Q: A phenylalanine juts from a helix of the target, and the starting design gathers several side chains around it. What are the two proteins?

A: The target is vacuolar-type H+-ATPase subunit I/STV1 from Bacillaceae, possibly one domain of it, and the design is an 87-residue minibinder with four helices. Every structure and binding effect here is computed, and none is measured.

Q: The target sequence is: MKTNHTNRKGYICGNYARYGKKACSSHCIEEDILKDTILTDIQDFVKQIDKEQYLKQLEAQTKKSKQNLRKQLEKLEKQIDLIKSRKRKYINMLAEEIISHVDYRENVEANNIEMAELVEKKNELLTAIESEQTVDDLEQLKQELLQFLDFDELTPEILHRLVNRIEVKVDGIPKIHYRFSAPKIV

The starting binder, our first reference, is: NADLAIIELIAERVVKKASKKKARKLLRLLSIMLQNIAKEKLKEKDDDDKKRIIRKAQRALDKAMLSGDVKKSERAMDTLAEVLMAA

Predicted structure:
């Protein structure tokens, strides 16, 4: 099927009087063809991933990421130890009457707030490290990626922003020229 | 340029819809693909200034991926993709 649709910014068709097969109610045809073409391009893109090469690179990056997360955890645990030491110092200063009860309470409250933030970050790091212990199969990742590409919800607004223009080749198959830069989110 | 636009679209939807754990894994796959495209672009370029810009964006992406921050990673991927499209 040929499309006579030309699009510089994601052309949007209104209702038209029919003019043979070229000019009929083209809005529905253009959207379906455009969606199918985009889905095919994405499926072809996912198929190009060489399993052995990407698994090797993915495994190497996972090891680096886990090592970096462990370094961040170590740094964070040192910060937590510092706050604990500071609190013990305030306790001693109160006991030696160097600071007032009001000063002690204010400093301890500030320390407790900072400690709670650090503990939350620590829990996030531990969760991230746990997620790096499992290496999913590439074929499973490919299927999960495709599951997030449900184009039934692909709106004309998204298509307009994604597609620069459509070229119809001699075989009637459209070629999509995607926008030079990613669509902007308003 | 089709591959770059597709990567940007997929990364946006992954960040929007996937859990943080799954998004981190899927973005890592996409980042590897984007870095491979960048390596091929660097082989083609003779312009040292354009090469420097690409390499800077590559390092920013690596740093973002190591941080584990999904949104920061997606923004770094967009930056690298845009630099590659402009080159």
């Amino acid at each position: 099927m040929k499309t006579n649709h030309t699009n510089r910014k994601g052309y949007i068709c209104g209702n038209y009087a029919r003019y043979g097969k070229k000019a009929c109610s083209s809005h529905c045809i253009e959207e379906d063809i455009l969606k199918d073409t985009i889905l095919t391009d994405i499926q072809d893109f996912v198929k190009q991933i060489d399993k052995e090469q990407y698994l090797k690179q993915l495994e190497a990056q996972t090891k680096k990421s886990k090592q970096n997360l462990r370094k961040q955890l170590e740094k964070l645990e040192k910060q937590i130890d510092l706050i604990k030491s500071r609190k013990r110092k305030y306790i001693n200063m109160l006991a030696e009457e160097i600071i007032s009860h009001v000063d002690y309470r204010e400093n301890v409250e500030a320390n407790n707030i900072e400690m709670a933030e650090l503990v939350e970050k620590k829990n996030e790091l531990l969760t991230a490290i746990e997620s790096e212990q499992t290496v999913d199969d590439l074929e499973q990742l490919k299927q999960e990626l495709l599951q997030f590409l449900d184009f039934d919800e692909l709106t004309p607004e998204i298509l307009h922003r994604l597609v620069n223009r459509i070229e119809v080749k001699v075989d009637g198959i459209p070629k999509i020229h995607y926008r030079f830069s990613a669509p902007k989110i308003v | 340029n089709a591959d770059l636009a597709i990567i940007e679209l997929i990364a946006e939807r992954v960040v929007k819809k996937a859990s943080k754990k799954k998004a981190r894994k899927l973005l890592r796959l996409l980042s590897i693909m984007l870095q491979n495209i960048a390596k091929e672009k660097l082989k083609e370029k003779d312009d040292d200034d354009k090469k420097r810009i690409i390499r800077k964006a590559q390092r920013a992406l690596d740093k973002a991926m190591l941080s584990g921050d999904v949104k920061k990673s997606e923004r770094a991927m967009d930056t690298l993709a845009e630099v590659l499209m402009a080159a």

Would you call the binder mutant E8R/E82D a gain or a loss?

A: A predicted gain. In helix 1, Glu8 only grazes target Ser181, whereas the longer Arg8 hydrogen-bonds to the backbone of target Phe180 and rests against that residue. In helix 4, Asp82 also meets Phe180. A better hold on this loop may outweigh the lost salt bridge from binder Lys25 to target Asp136. Both mutations enter the reference.

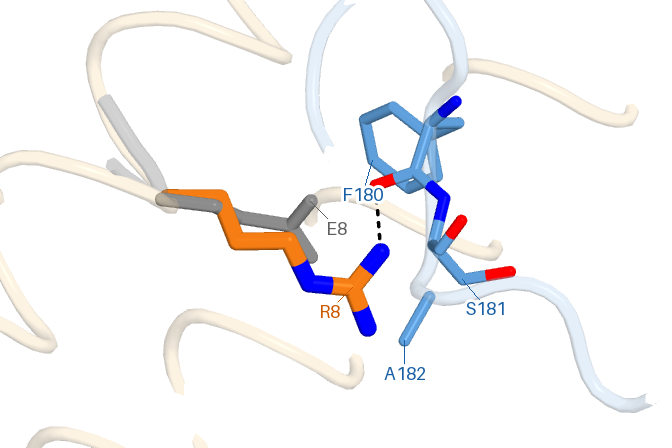
E8R near target Phe180, Ser181 and Ala182, with the old side chain gray, the new one orange and target residues blue. In every panel, a dashed line is a polar contact in that particular model; the discussion ignores those that don't recur across predictions.

Q: Does K22Q/G68I hold the target more firmly than the reference?

A: Yes, more firmly in the model. Gln22, in helix 2, keeps lysine's contact with that jutting phenylalanine, target Phe148, and its amide adds a hydrogen bond to target Glu144. Ile68 gives a binder loop a side chain that reaches target Leu125. Either could help, and both are kept.

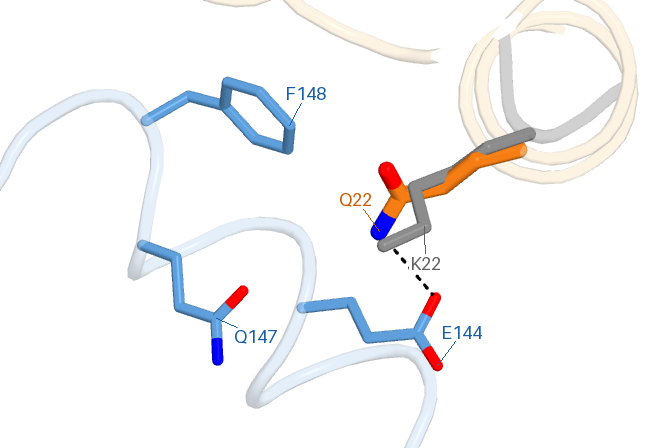
K22Q beside target Glu144, Gln147 and Phe148.

Q: Could D3I/I32V/I68G boost binding?

A: No, it is predicted to reduce it. Ile3 still touches target Phe45 but cannot make aspartate's hydrogen bond to target Gln48. The shorter Val32 loses target Gln61, and Gly68 gives up target Leu125. The hydrogen bonds from binder Arg8 and Gln22 also disappear, so the blame is hard to place.

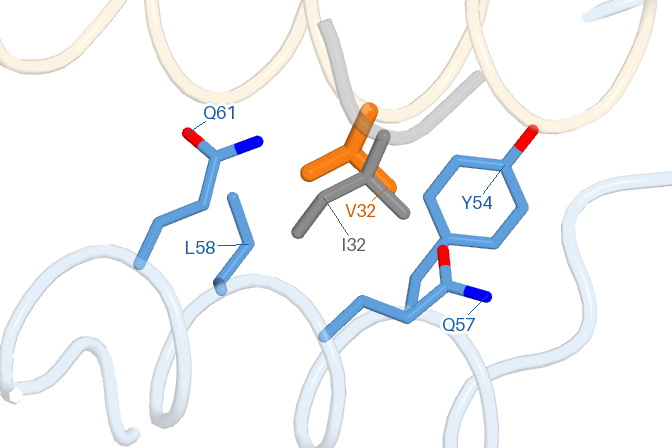
I32V among target Tyr54, Gln57, Leu58 and Gln61.

Q: Consider L9F/M33S. Does it raise, lower or preserve binding?

A: It roughly preserves predicted binding. Phe9 keeps target Ile158 and Leu162, trading Leu149 for Ile42 and Leu154. In helix 2, Ser33 loses methionine's reach to target Ile49, but its hydroxyl bonds to target Tyr54. The exchanges may cancel, and the reference stands.

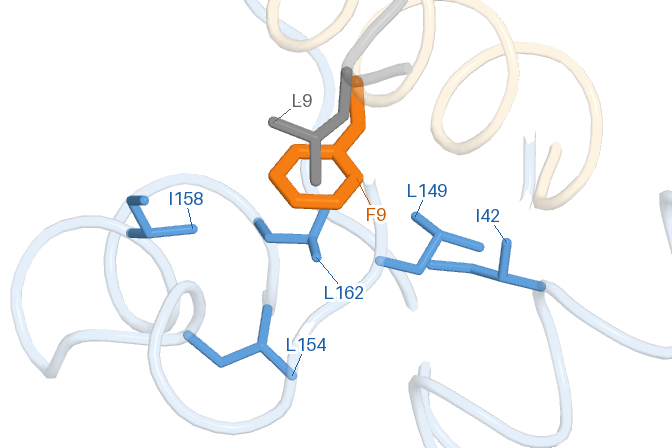
L9F among target Ile42, Leu149, Leu154, Ile158 and Leu162.

Q: Is binding preserved, improved or reduced following L29S/M33Q?

A: Greatly reduced in the prediction, with no reliable bound arrangement. In the reference, binder Leu29 nestles among target Ile49, Tyr54, Leu58, Leu141 and Leu145, with binder Met33 covering Phe45 nearby. Two polar replacements probably leave this oily patch poorly filled. Since position 33 has already tolerated serine, suspicion leans toward position 29.

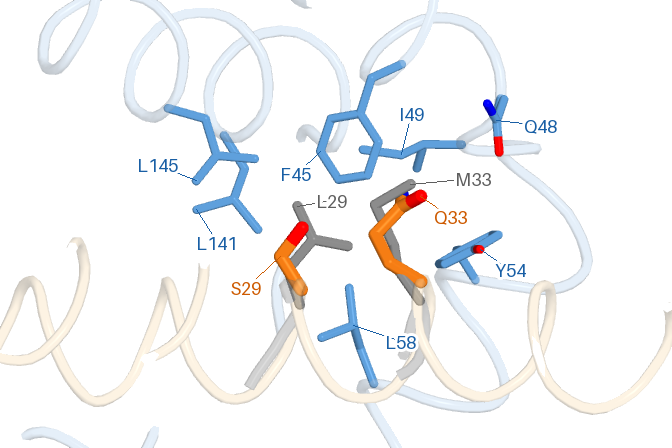
L29S/M33Q laid onto the reference pose, near target Phe45, Ile49, Tyr54, Leu58, Leu141 and Leu145.

Q: Is R8V/R13Y a gain or a loss, in your view?

A: A large predicted loss. Val8 cannot reach or hydrogen-bond to the backbone of target Phe180. Further along helix 1, Tyr13 lies against target Phe148 and Leu149 but forfeits arginine's salt bridge to target Glu153. The new packing seems a poor substitute for two long polar links.

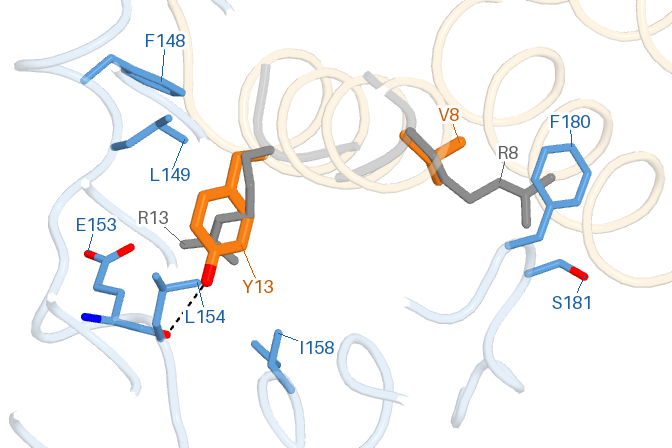
R8V/R13Y near target Phe148, Leu149, Glu153 and Phe180.

Q: Does K21S/L26H/L29K leave the target bound more firmly?

A: No, far less firmly by prediction, and the model cannot place the binder with confidence. In the reference, binder Lys21 touches target Ser131, while binder Leu26 covers target Leu141, Glu144, Leu145 and Phe148. A polar histidine there and a charged lysine at 29 would be costly to bury, which may explain the result.

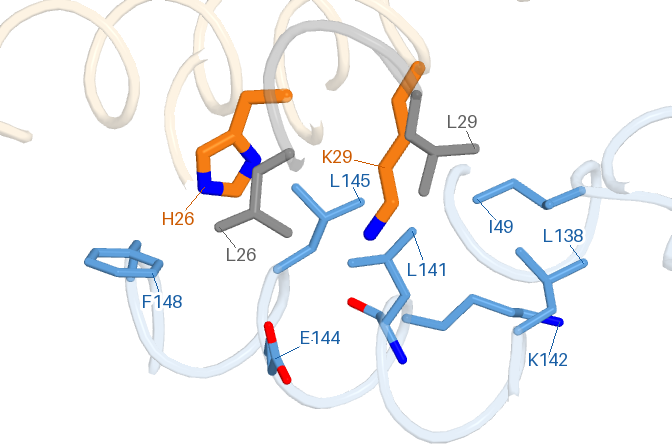
L26H/L29K laid onto the reference pose, near target Ile49, Leu141, Leu145 and Phe148.

Q: Might D3V/I6K/D82E strengthen binding?

A: No, expected binding falls sharply, again without a trustworthy pose. Binder Ile6 normally sits against target Asp41, Ile42 and Phe45, so lysine brings a charge to a largely nonpolar spot. That is a plausible cause, though Val3 also removes the group that bonds to target Gln48. Position 82 only skims the target in the reference.

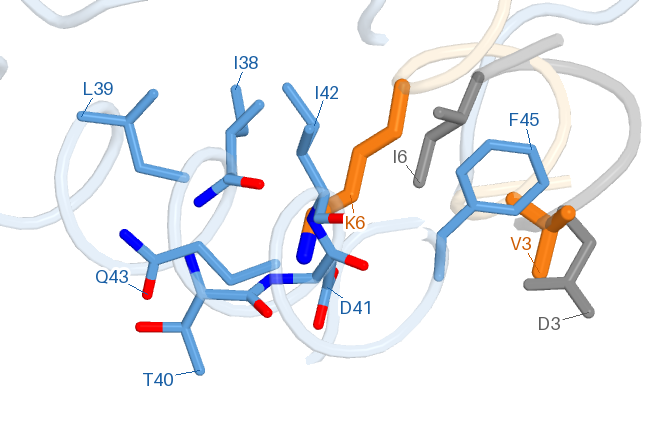
D3V/I6K laid onto the reference pose, near target Asp41, Ile42 and Phe45.

Q: What does L29V/I32Q do to binding?

A: It lowers it in the model. Val29 is still hydrophobic but shorter, keeping target Leu58 and Leu141 while losing Ile49, Tyr54 and Leu145. Gln32 gains a hydrogen bond to target Gln57 but leaves Leu58 and Gln61. Helix 2 appears to need nonpolar reach more than that extra bond.

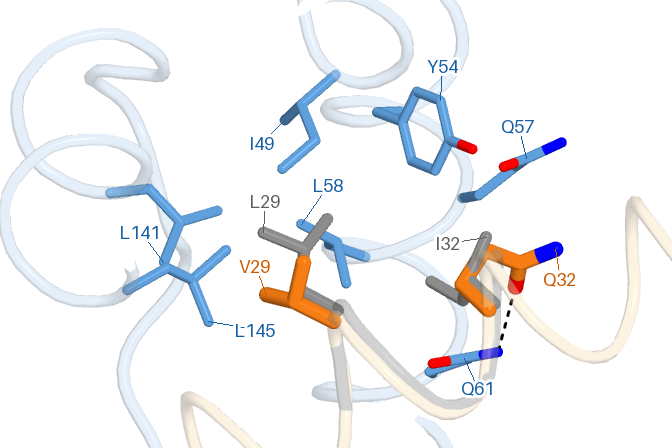
L29V/I32Q among target Ile49, Tyr54, Gln57, Leu58, Gln61, Leu141 and Leu145.

Q: Is binding preserved, improved or reduced with R13H/L66I?

A: Much reduced, according to the prediction. His13, short and mostly uncharged, touches target Leu149 and Ile158 but loses the salt bridge to Glu153. In helix 3, Ile66 shifts from target Lys64 and Asn68 to Leu69. Both mutants that replace binder Arg13 with a ring fare badly, which implicates that position without isolating it.

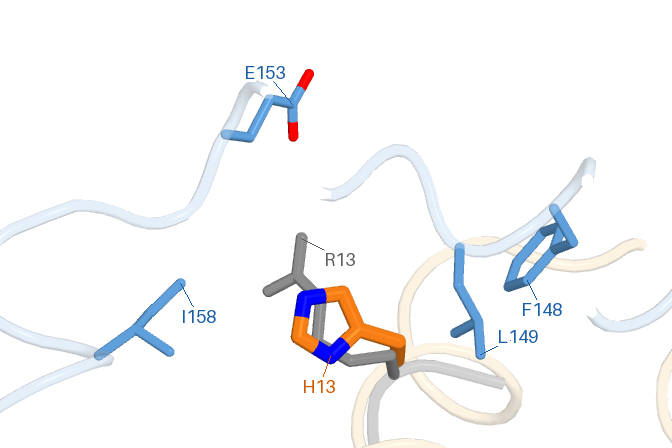
R13H near target Phe148, Leu149, Glu153 and Ile158.

Q: Would you call L9A/I10T a gain or a loss?

A: Neither; the prediction is about a wash. Ala9 gives up leucine's contacts with target Leu149, Ile158 and Leu162, while Thr10 keeps Leu149 and adds Leu145. The contacts do not explain why losing so much packing costs so little. The reference stays.

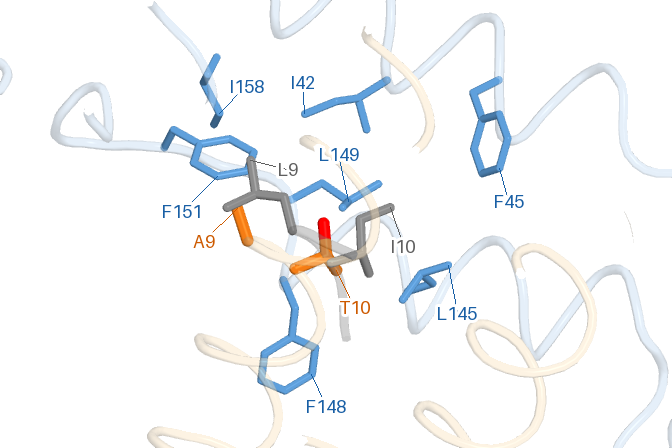
L9A/I10T near target Ile42, Leu145, Leu149 and Ile158.

Q: Is the target held more firmly with D3G/L9F/I10A?

A: Yes, more firmly as modelled. Gly3 drops the bond to target Gln48, Phe9 meets the same target residues as leucine, and Ala10 still touches target Leu149. Nearby, binder Glu12 now meets target Arg161, and binder Arg13 trades its salt bridge for hydrogen bonds to the backbone of target Phe148 and Asp150. Helix 1 may be seating differently, since L9F brought no net gain alongside M33S. All three mutations join the reference.

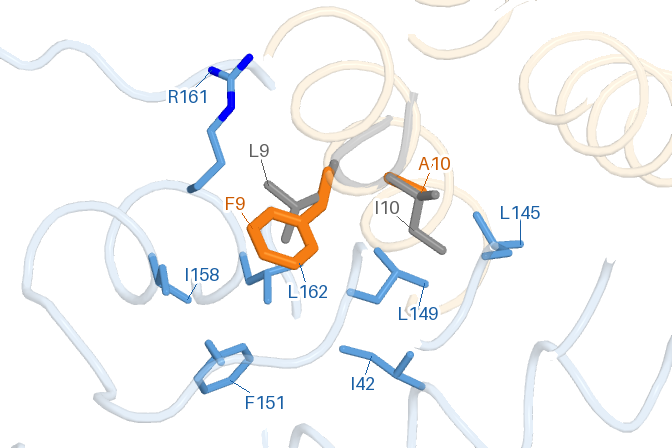
L9F/I10A near target Leu149, Ile158, Arg161 and Leu162.

Q: Could L29F/L66M/I68M boost binding?

A: No, predicted binding drops. Phe29 reaches target Leu138, Lys142 and Leu145 but leaves Leu58. Met66 loses target Lys64, and Met68 rests on target Ala128. Binder Arg24 also loses its links to target Ser65 and Glu132, so the bulky ring may displace helix 2, though the methionines could contribute.

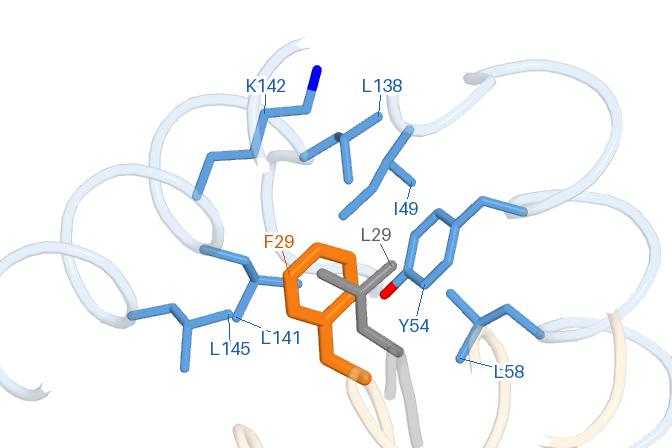
L29F among target Ile49, Tyr54, Leu58, Leu138, Leu141, Lys142 and Leu145.

Q: Consider I32V/S67T/S73I. Does it raise, lower or preserve binding?

A: It about preserves computed binding, so the reference is unchanged. Val32 again loses target Gln61 while keeping Tyr54, Gln57 and Leu58. Binder positions 67 and 73 make no lasting target contact before or after. This suggests that the earlier loss with D3I/I32V/I68G owes more to the other two mutations.

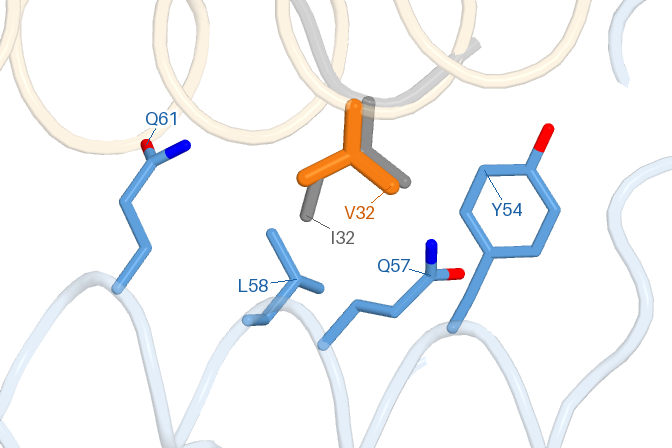
I32V beside target Tyr54, Gln57, Leu58 and Gln61.

Q: How does binding fare following N1Q/G3P/K25R?

A: It is essentially preserved in the model. At the binder's tip, Gln1 leaves target Phe180, while Pro3 settles on target Phe45; proline is often tolerated in a helix's first turn. Arg25 lies against target Leu141 as lysine does, with the same charge. None is carried forward.

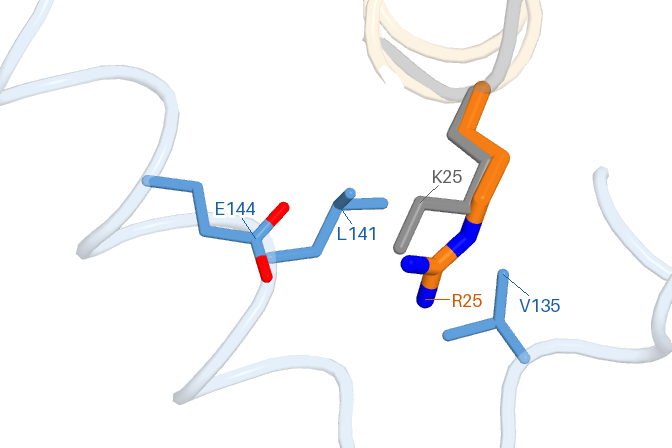
K25R near target Val135, Leu141 and Glu144.

Q: Is R28A/K39S a gain or a loss?

A: Neither, by prediction. Ala28 loses arginine's salt bridge to target Glu132 and most of its contact with Leu58 and Gln61. Ser39 gives up only a glancing touch on target Gln57. The bridge may be dispensable because binder Arg24 also pairs with Glu132 in the reference, which stays in place.

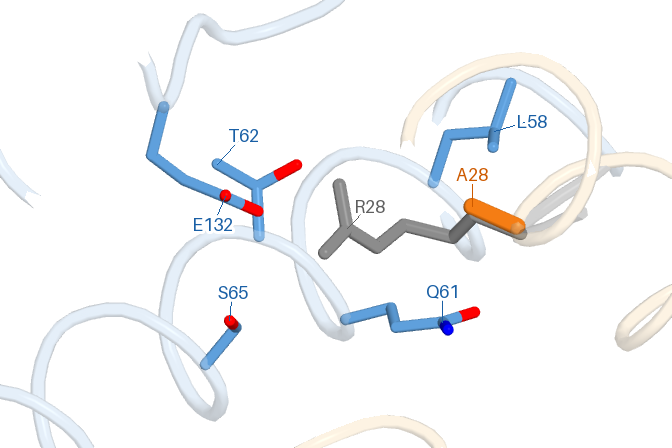
R28A near target Leu58, Gln61 and Glu132.

Q: Does I68L/M85A tighten the hold on the target?

A: No, the predicted hold is about as firm. Leu68 sits closer against target Leu69, Glu124 and Ala128, which isoleucine only brushes, and Ala85 still meets target Phe180 despite its small size. These outer positions seem to accept different nonpolar shapes. Neither mutation is kept.

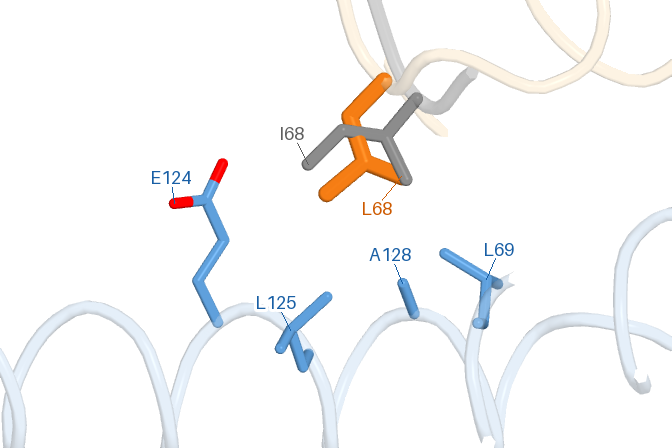
I68L near target Leu69, Glu124, Leu125 and Ala128.

Q: Which design comes out best overall?

A: The one carrying D3G/E8R/L9F/I10A/K22Q/G68I/E82D. It is predicted to bind far better than the start, with a confidently modelled interface.

Its sequence is: NAGLAIIRFAAERVVKKASKKQARKLLRLLSIMLQNIAKEKLKEKDDDDKKRIIRKAQRALDKAMLSIDVKKSERAMDTLADVLMAA

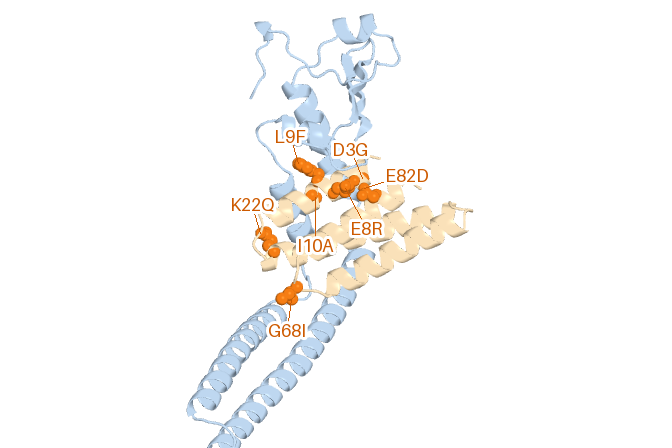
The final complex, with the target pale blue, the binder pale orange and side chains that differ from the start as orange spheres.

Q: So what does this target want from a binder?

A: The predictions favor a hydrophobic center, though mutations come in groups and single-position lessons remain inferences. Binder Leu26 and Leu29 cover the target surface formed by Ile49, Tyr54, Leu58, Leu141, Leu145 and Phe148. Leucine looks the right size at 29, since mutants with smaller, larger or charged residues there all fare worse. Binder Ile6 on target Ile42 and Phe45, and isoleucine or valine at 32, extend that packing.

Around it, the predictions favor long hydrogen-bond donors: binder Arg8 for the backbone of target Phe180, Arg13 for the backbone of target Phe148 and Asp150, and Gln22 for target Glu144. Binder Phe9 with a small Ala10 suits the patch around target Leu149, although position 9 is forgiving, as are 28, 85 and the binder's tip. The changes to avoid are polar or charged residues at binder positions 6, 26 and 29, and rings in place of Arg13.